# Side-chain swaps in a nanobody against a bacterial HNH endonuclease

The site on this bacterial HNH endonuclease posed a problem of mixed chemistry. Its largely helical surface set aromatic and aliphatic side chains beside lysines and acidic residues, so a binder had to cover oily patches while leaving the neighbouring charges either solvated or paired.

Target sequence: MAAWLYDKYPYIKSYLDKPKSLEELQRNVGKLEKGYEVHHIVEQTSAERDGYSREDIDAPDNLVRIPTLKHWEITGWYMAPRKDYSGLSPREYLRGKSWDVRRKVGLDALRKFEVLKP

Starting nanobody (VHH) sequence: QVQLVESGGGPVEAGGSLRLSCAASGRTSSIQLMAWFRQAPGKEREFLSVLFWASGFASIADSVKGRFTMSRDPAKITVYLQMNGLKPEDTAVYYCAAARVGSGGPDDPFEVFGDWGQGTQVTVSS

Predicted starting complex, target first:
Amino acid sequence: MAAWLYDKYPYIKSYLDKPKSLEELQRNVGKLEKGYEVHHIVEQTSAERDGYSREDIDAPDNLVRIPTLKHWEITGWYMAPRKDYSGLSPREYLRGKSWDVRRKVGLDALRKFEVLKP
Amino acid sequence: QVQLVESGGGPVEAGGSLRLSCAASGRTSSIQLMAWFRQAPGKEREFLSVLFWASGFASIADSVKGRFTMSRDPAKITVYLQMNGLKPEDTAVYYCAAARVGSGGPDDPFEVFGDWGQGTQVTVSS
């Protein structure tokens, strides 16, 4: 067995989790477990840039615990130009948008990557 | 049920290149990972690479890093293993494998890959 696969197994195992409810993802935020990390539903980089407070960005209702590798894939998704956003990245699309629009995009990303139940 | 079919194997001279393909068919909608393994005669199965389907990110085992790369065709459920600088030690049966949502099982990493191809033989002559 390749050492890489054994070393990364907790991350591969969590990556394959079945989708969970929002309540479950949020309830798990306090649990420290290899292969998972805390993720912002409203993406923090774009929200902070547009002047939303740290208090709102870090509020418990904006946090979920998700598989680490899904977090990285979603981060990459926010950064890349997308056809669905007329060639803008989701992060660029969100400039000047409301919290509710940002939250919808964030929840849609979690569904797209099979973290959140449809 | 997912069917995986490898192709592109065969004889090749040392220093040469081959490109293996693995096409997935059947119930492919929940595939999350695709991977390449190989097994040389008398040896245990060796992990080579894994591709995370949603992003297209691939990671390569250190033993073949710099010589092998993994990629996908985003229009199909198909992955490739490009093998350059082949050596006689690369002679093996090469297998494609897939892992689906919810397939994480016991602590054995091989068990997450619930779907396997029949393999394609690569033979590197000196």

All structures and binding outcomes here were predicted by computation, and none was measured. A script chose the swaps, and each mutant was built on and compared with the best design so far, called the baseline. Swaps were always in the binder, and numbering runs sequentially along each chain rather than by an antibody scheme.

## Mutant 1

Glutamate went in place of Gly102, a CDR3 residue whose backbone hydrogen-bonded to the backbone of target Leu16. Predicted affinity fell, and the starting design remained the baseline. No reliable bound structure emerged, so the cause was uncertain, though a charged side chain may have been hard to fit where two backbones met.

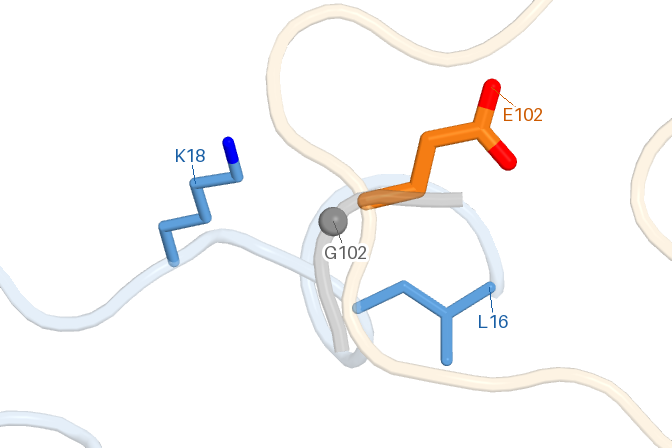
Glutamate in place of Gly102 near target Leu16 and Lys18, with the old residue gray, the new one orange and the target's residues blue. These views use one predicted model apiece and draw its polar contacts as dashes; a bond that most other predictions lack is treated as absent in the text.

## Mutant 2

This mutant had tryptophan in place of Leu33, which lay in CDR1 against target Tyr15 and Leu16. The swap was predicted to diminish binding greatly and was dropped. The nanobody could not be placed with confidence. Plausibly, the indole was too bulky for a space that leucine already filled.

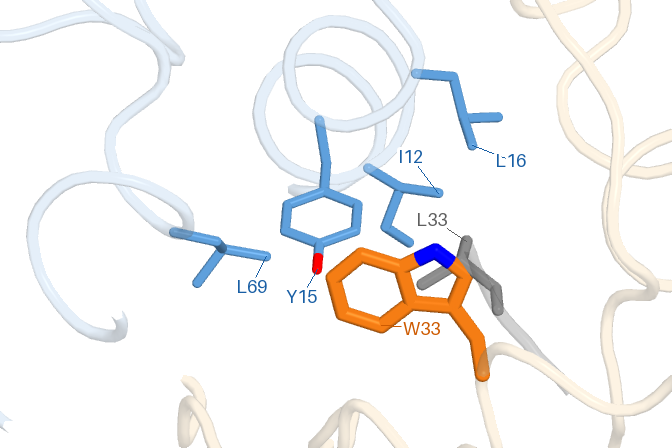
Tryptophan in place of Leu33, with target Ile12, Tyr15, Leu16 and Leu69.

## Mutant 3

Asparagine in place of Gln32 came with phenylalanine in place of Pro109. The CDR1 glutamine had rested on target Tyr15 and Leu16 and hydrogen-bonded to Lys70 and Glu114, while the CDR3 proline had touched target Leu5, Tyr6 and Tyr9. Predicted affinity was lower, and neither swap was kept. With no dependable complex, a shortened polar reach and a disturbed CDR3 both remained possible causes.

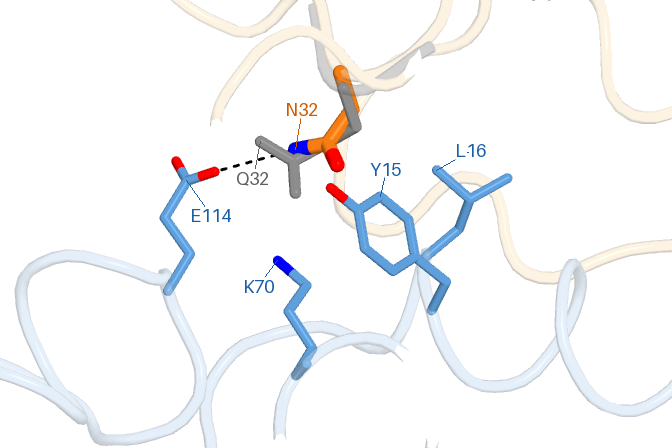
Asparagine in place of Gln32, with target Tyr15, Leu16, Lys70 and Glu114.

## Mutant 4

CDR2 received glutamine in place of Phe52 and serine in place of Trp53. The phenylalanine had pressed against target Tyr15 and Leu69, whereas the tryptophan only grazed Tyr15. Predicted affinity was essentially unchanged, and the baseline stood.

Gln52 kept both contacts and added a hydrogen bond to target Glu73, and Ser53 remained peripheral. Elsewhere, some packing near the target's N-terminus was gained and some lost. Neither aromatic ring seemed essential, at least when both were replaced together.

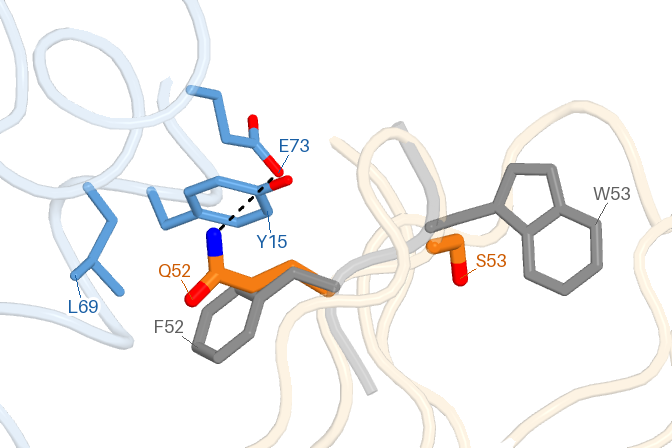
Glutamine in place of Phe52 and serine in place of Trp53, with target Tyr15, Leu69 and Glu73.

## Mutant 5

The swaps were isoleucine in place of Phe52, asparagine in place of Ser59 and arginine in place of Pro106. Phe52 had touched target Tyr15 and Leu69, Ser59 in CDR2 had touched and hydrogen-bonded to target Trp4, and the Pro106 backbone in CDR3 had bonded to target Tyr9. Together they were predicted to diminish binding and were discarded. The bound arrangement was uncertain, and no single swap could be blamed.

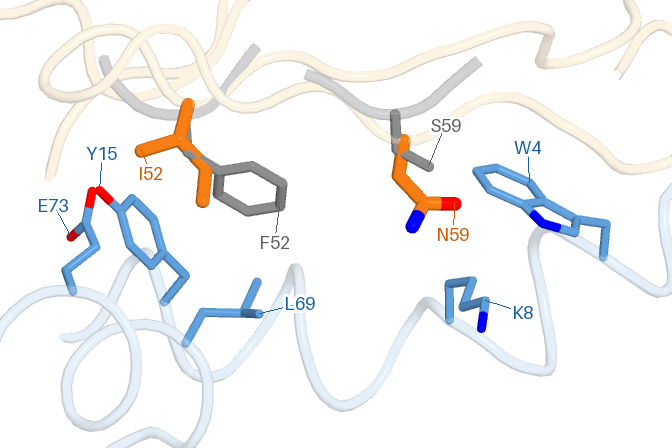
Isoleucine in place of Phe52 and asparagine in place of Ser59, with target Trp4, Lys8, Tyr15, Leu69 and Glu73.

## Mutant 6

Lysine went in place of Phe52, the partner of target Tyr15 and Leu69, and aspartate in place of Gly105, which skimmed target Tyr9 and Lys13 from CDR3. Predicted affinity fell steeply, leaving the baseline as it was. No trustworthy complex was obtained. Burying a lysine charge against nonpolar residues may have been costly, but the pairing did not isolate that effect.

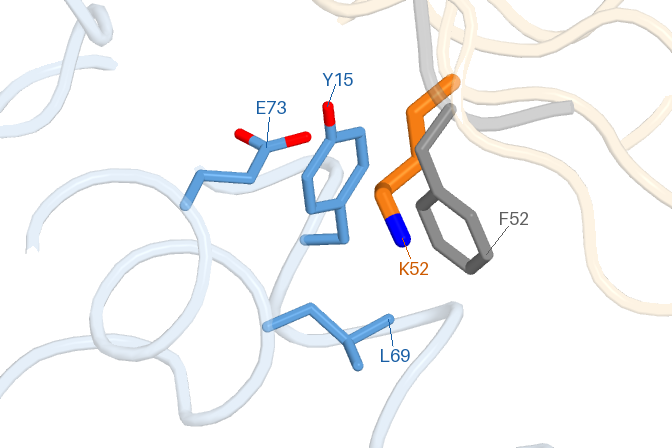
Lysine in place of Phe52, with target Tyr15, Leu69 and Glu73.

## Mutant 7

Here leucine stood in place of Ala54, a CDR2 residue touching target Phe113. Predicted affinity rose, and Leu54 entered the baseline.

Leucine met the same ring, and its larger hydrocarbon surface probably covered it better. Elsewhere, the hydrogen bond to target Tyr9 passed from the backbone of binder Pro106 to that of Gly105, and binder Phe47 lost touch with target Ala2.

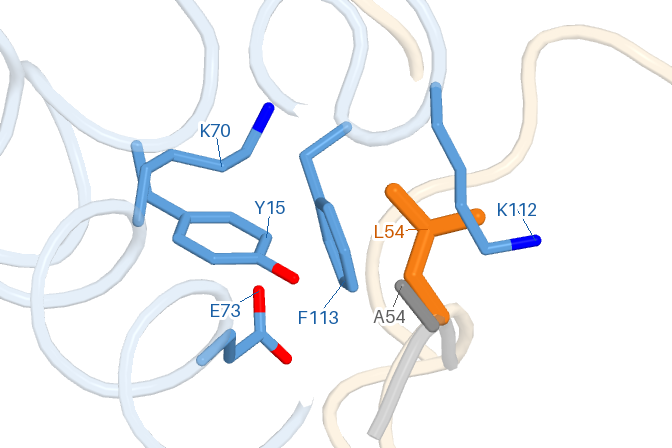
Leucine in place of Ala54, with target Tyr15, Lys70, Glu73, Lys112 and Phe113.

## Mutant 8

This mutant combined tyrosine in place of Ser29, leucine in place of Ser59 and tryptophan in place of Ala99. Ser29 in CDR1 had no lasting contact, Ser59 now only brushed target Trp4, and Ala99 in CDR3 sat against target Leu16. Predicted affinity was much lower, and all three were set aside. Crowding by tryptophan at the alanine's contact was one possibility, but there was no convincing bound model to check it against.

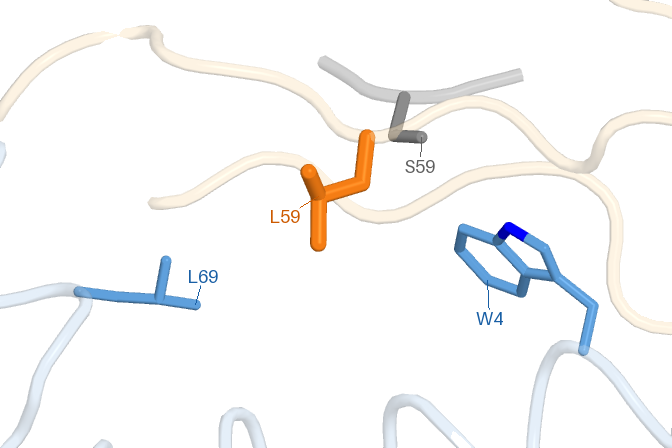
Leucine in place of Ser59, with target Trp4 and Leu69.

## Mutant 9

Leucine was tried in place of Gly102, the backbone partner of target Leu16. The swap was predicted to diminish binding, so glycine stayed.

Leu102 preserved the backbone bond and added packing against Leu16, while the bond to target Tyr9 moved back from binder Gly105 to Pro106. These contacts did not explain the loss, although the loop may have missed glycine's flexibility in this setting.

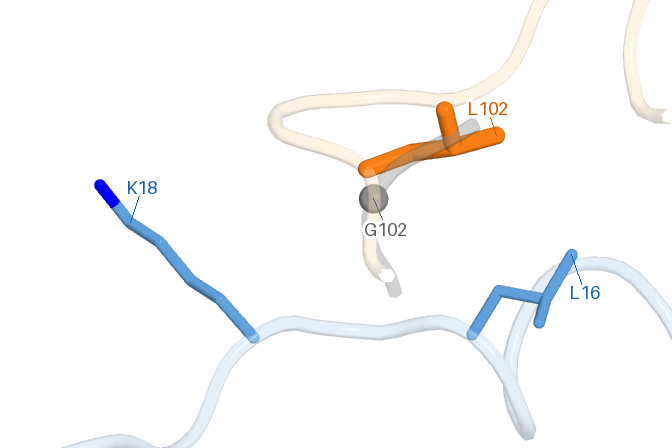
Leucine in place of Gly102, with target Leu16 and Lys18.

## Mutant 10

Alanine went in place of Leu33, tryptophan in place of Phe52 and tyrosine in place of Gly105. On the target, the leucine had touched Tyr15 and Leu16, the phenylalanine had touched Tyr15 and Leu69, and the glycine backbone had bonded to Tyr9. Predicted affinity fell sharply, and the baseline held. No binding position could be settled on. A cavity at one position or excess bulk at the others could have been responsible.

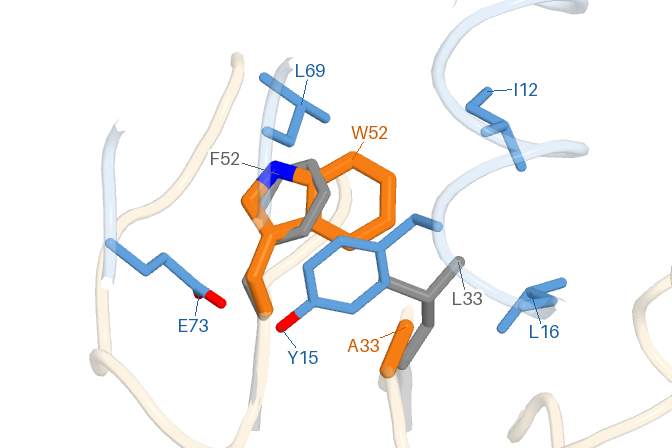
Tryptophan in place of Phe52 and alanine in place of Leu33, with target Ile12, Tyr15, Leu16, Leu69 and Glu73.

## Mutant 11

CDR3 took threonine in place of Val101, which leaned on target Lys18, and asparagine in place of Asp108, which hardly reached target Tyr9. The pair was predicted to boost binding and was carried forward.

Both new residues kept their predecessors' contacts. The gains lay elsewhere, as binder Leu33 and Val112 reached target Ile12 and binder Leu54 reached target Glu114. The loops may have settled differently, but neither swap could be credited alone.

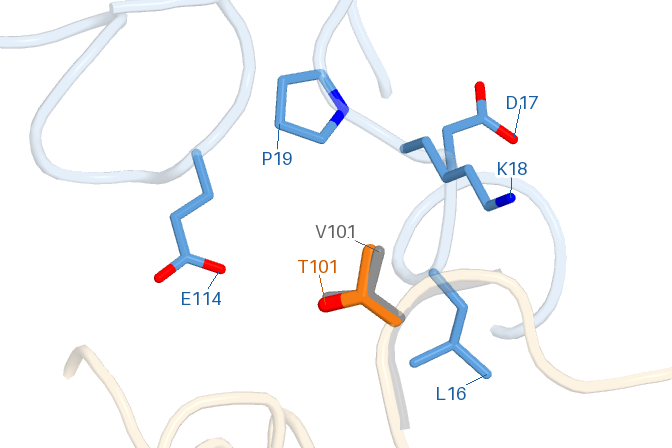
Threonine in place of Val101, with target Leu16, Asp17, Lys18, Pro19 and Glu114.

## Mutant 12

Leucine in place of Thr101 came with serine in place of Gly104. The threonine had rested on target Lys18, and the glycine had just skirted target Tyr9 and Lys13. Predicted affinity was higher, making this mutant the baseline.

Leu101 only brushed the target's Leu16 to Pro19 stretch and Glu114, and Ser104 grazed target Tyr9. Binder Ser59 and Phe110 gained packing against target Trp4 and Ala2 respectively, while binder Val112 left target Ile12. The local contacts offered no clear reason for the gain.

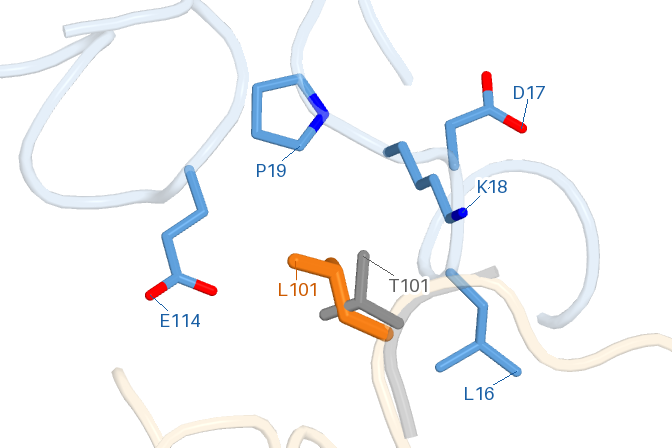
Leucine in place of Thr101, with target Leu16, Asp17, Lys18, Pro19 and Glu114.

## Mutant 13

In the revised CDR3, leucine went in place of Gly102, which still shared a backbone bond with target Leu16. Predicted affinity fell, and the swap was not kept.

Leu102 packed against target Leu16 and formed backbone bonds with both Leu16 and Lys18, and its binder neighbours Leu101 and Ser103 gained contacts there too. However, binder Gly105 lost its bond to target Tyr9, as in mutant 9. Local gains may have come at the expense of the rest of the loop.

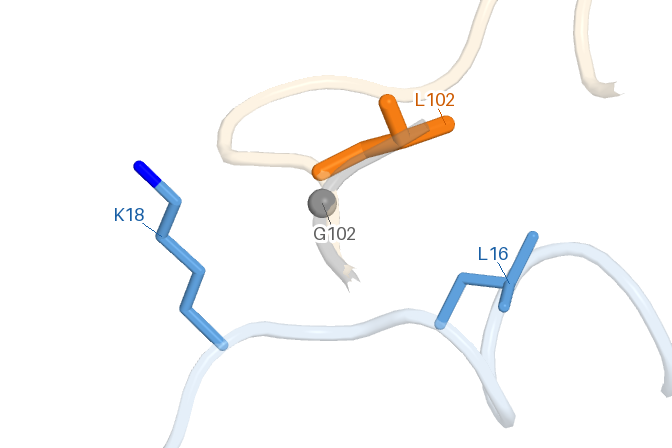
Leucine in place of Gly102, beside target Leu16 and Lys18.

## Mutant 14

Arginine stood in place of Ser55, a CDR2 residue that touched and hydrogen-bonded to target Glu73. Predicted affinity was lower, so serine remained.

Arg55 lay against target Glu73, Gly76 and Phe113, but the hydrogen bond was gone and no salt bridge replaced it. Its charge also came near target Arg82. Repulsion and the lost bond probably outweighed the added packing.

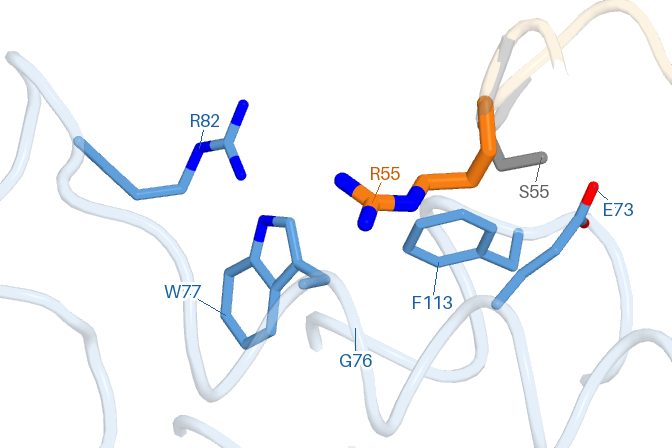
Arginine in place of Ser55, with target Glu73, Gly76, Trp77, Arg82 and Phe113.

## Mutant 15

The swaps were tyrosine in place of Phe52, leucine in place of Gly102 and aspartate in place of Gly105. Phe52 had by now been touching target Ile12, Tyr15 and Leu69, and the glycines had made backbone bonds to target Leu16 and Tyr9 respectively. Predicted affinity rose, and all three joined the baseline.

Tyr52 retained target Tyr15 and Leu69, and Leu102 both bonded to and packed against target Leu16. Asp105 exchanged the Tyr9 bond for packing and a salt bridge with target Lys13. Binder Phe37, Phe47 and Val50 gained target Trp4, Lys8 and Ile12 respectively, although some contacts went, including the bond from binder Gln32 to target Lys70.

The salt bridge may have given CDR3 a new anchor that made Leu102 tolerable, but no mutant isolated it. Asp105 had also appeared in mutant 6, suggesting that the loss there came from Lys52 or the different surroundings.

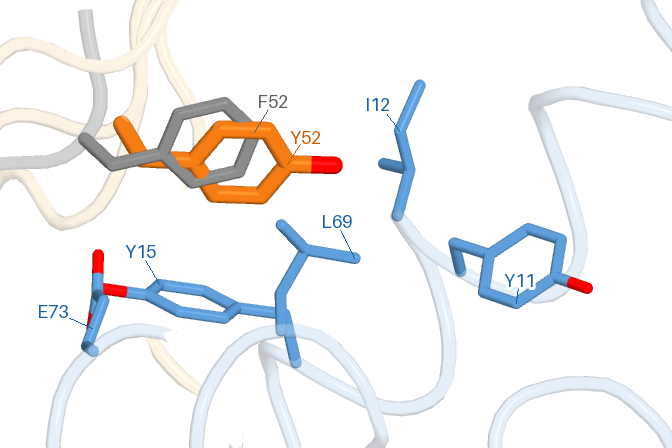
Tyrosine in place of Phe52, with target Tyr11, Ile12, Tyr15, Leu69 and Glu73.

## Mutant 16

Glycine went in place of Glu111, a CDR3 residue with no persistent target contact. This was predicted to diminish binding, and glutamate was retained.

Gly111 also stayed clear of the target, yet binder Leu33, Phe37 and Phe47 lost target Ile12, Trp4 and Lys8 respectively as other contacts formed. The effect was presumably indirect, perhaps through a looser loop.

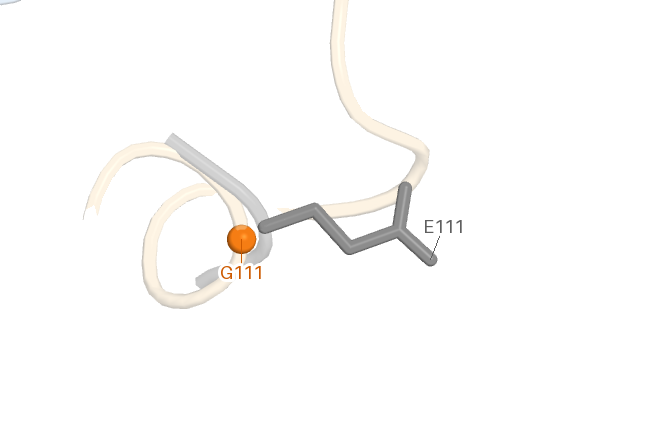
Glycine in place of Glu111, with no target residue near enough to be drawn.

## Mutant 17

This mutant carried alanine in place of Gln32, aspartate in place of Asn108 and glycine in place of Glu111. Only the glutamine had steadily engaged the target, lying on Tyr15 and Leu16 and hydrogen-bonding to Glu114. Predicted affinity fell, and the baseline was unchanged.

Ala32 lost the bond and scarcely reached target Tyr15 and Leu16, while the other two positions stayed out of contact. The shortened side chain was a likely contributor, though Gly111 had already been unfavorable alone.

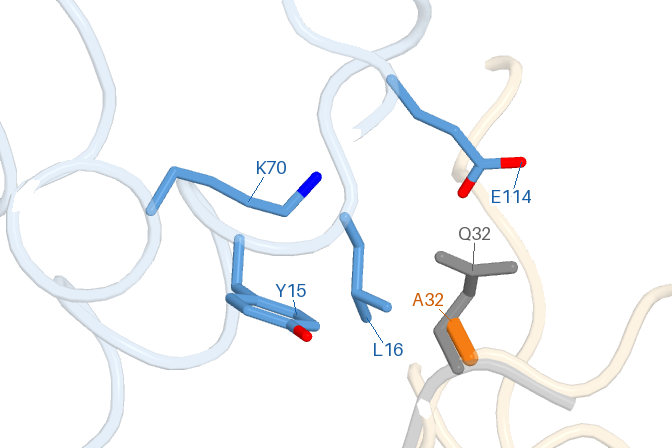
Alanine in place of Gln32, with target Tyr15, Leu16, Lys70 and Glu114.

## Mutant 18

Alanine in place of Gln32 was the sole swap, at the position spanning target Tyr15, Leu16 and Glu114. Predicted affinity was lower, and glutamine stayed.

Ala32 again made only glancing contact. Binder Leu33 and Val50 lost target Ile12, and binder Phe37 lost target Trp4. Glutamine probably supplied both reach and a hydrogen-bonding tip, a reading also consistent with the shorter asparagine in mutant 3.

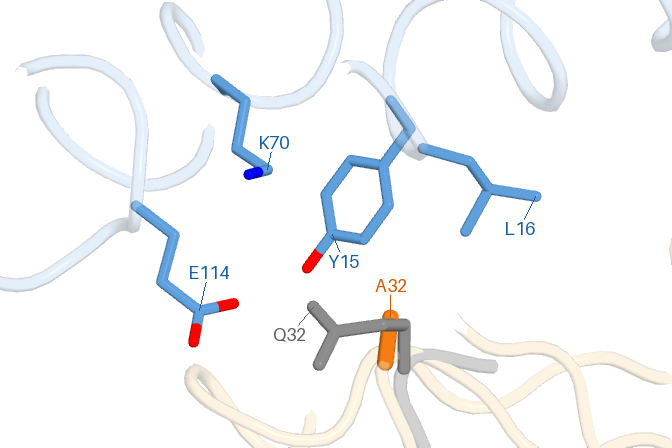
Alanine in place of Gln32, beside target Tyr15, Leu16, Lys70 and Glu114.

## The final design and what the target favored

Mutant 15 was the best overall, with a confidently modelled interface and far higher predicted affinity than the start. It carried Tyr52, Leu54, Leu101, Leu102, Ser104, Asp105 and Asn108.

Final sequence: QVQLVESGGGPVEAGGSLRLSCAASGRTSSIQLMAWFRQAPGKEREFLSVLYWLSGFASIADSVKGRFTMSRDPAKITVYLQMNGLKPEDTAVYYCAAARLLSSDPDNPFEVFGDWGQGTQVTVSS

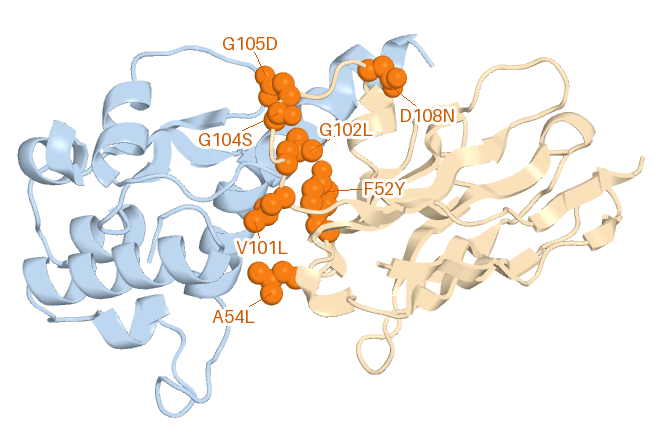
The whole final complex, with the target pale blue, the binder pale orange and side chains that differ from the start as orange spheres.

The predictions favored well-fitted nonpolar cover for target Ile12, Tyr15, Leu16 and Leu69, supplied in part by binder Leu33, the small Ala99 and position 52. That position accommodated phenylalanine, tyrosine or glutamine, the last two tested only alongside other swaps. Leucine at binder position 54, against target Phe113, was the one gain traced to a single swap. Binder Phe37, Phe47, Pro109 and Phe110 covered target Trp4.

Around this core, the predictions favored polar groups of matching reach: binder Gln32 for target Glu114, the small Ser55 for target Glu73, and Asp105 for target Lys13. They supported Leu102 only in the company of Tyr52 and Asp105.

They argued against tryptophan at binder position 33, alanine at 32, arginine at 55, and glutamate or an unaccompanied leucine at 102. They also disfavored glycine at 111, even though that position made no steady contact with the target.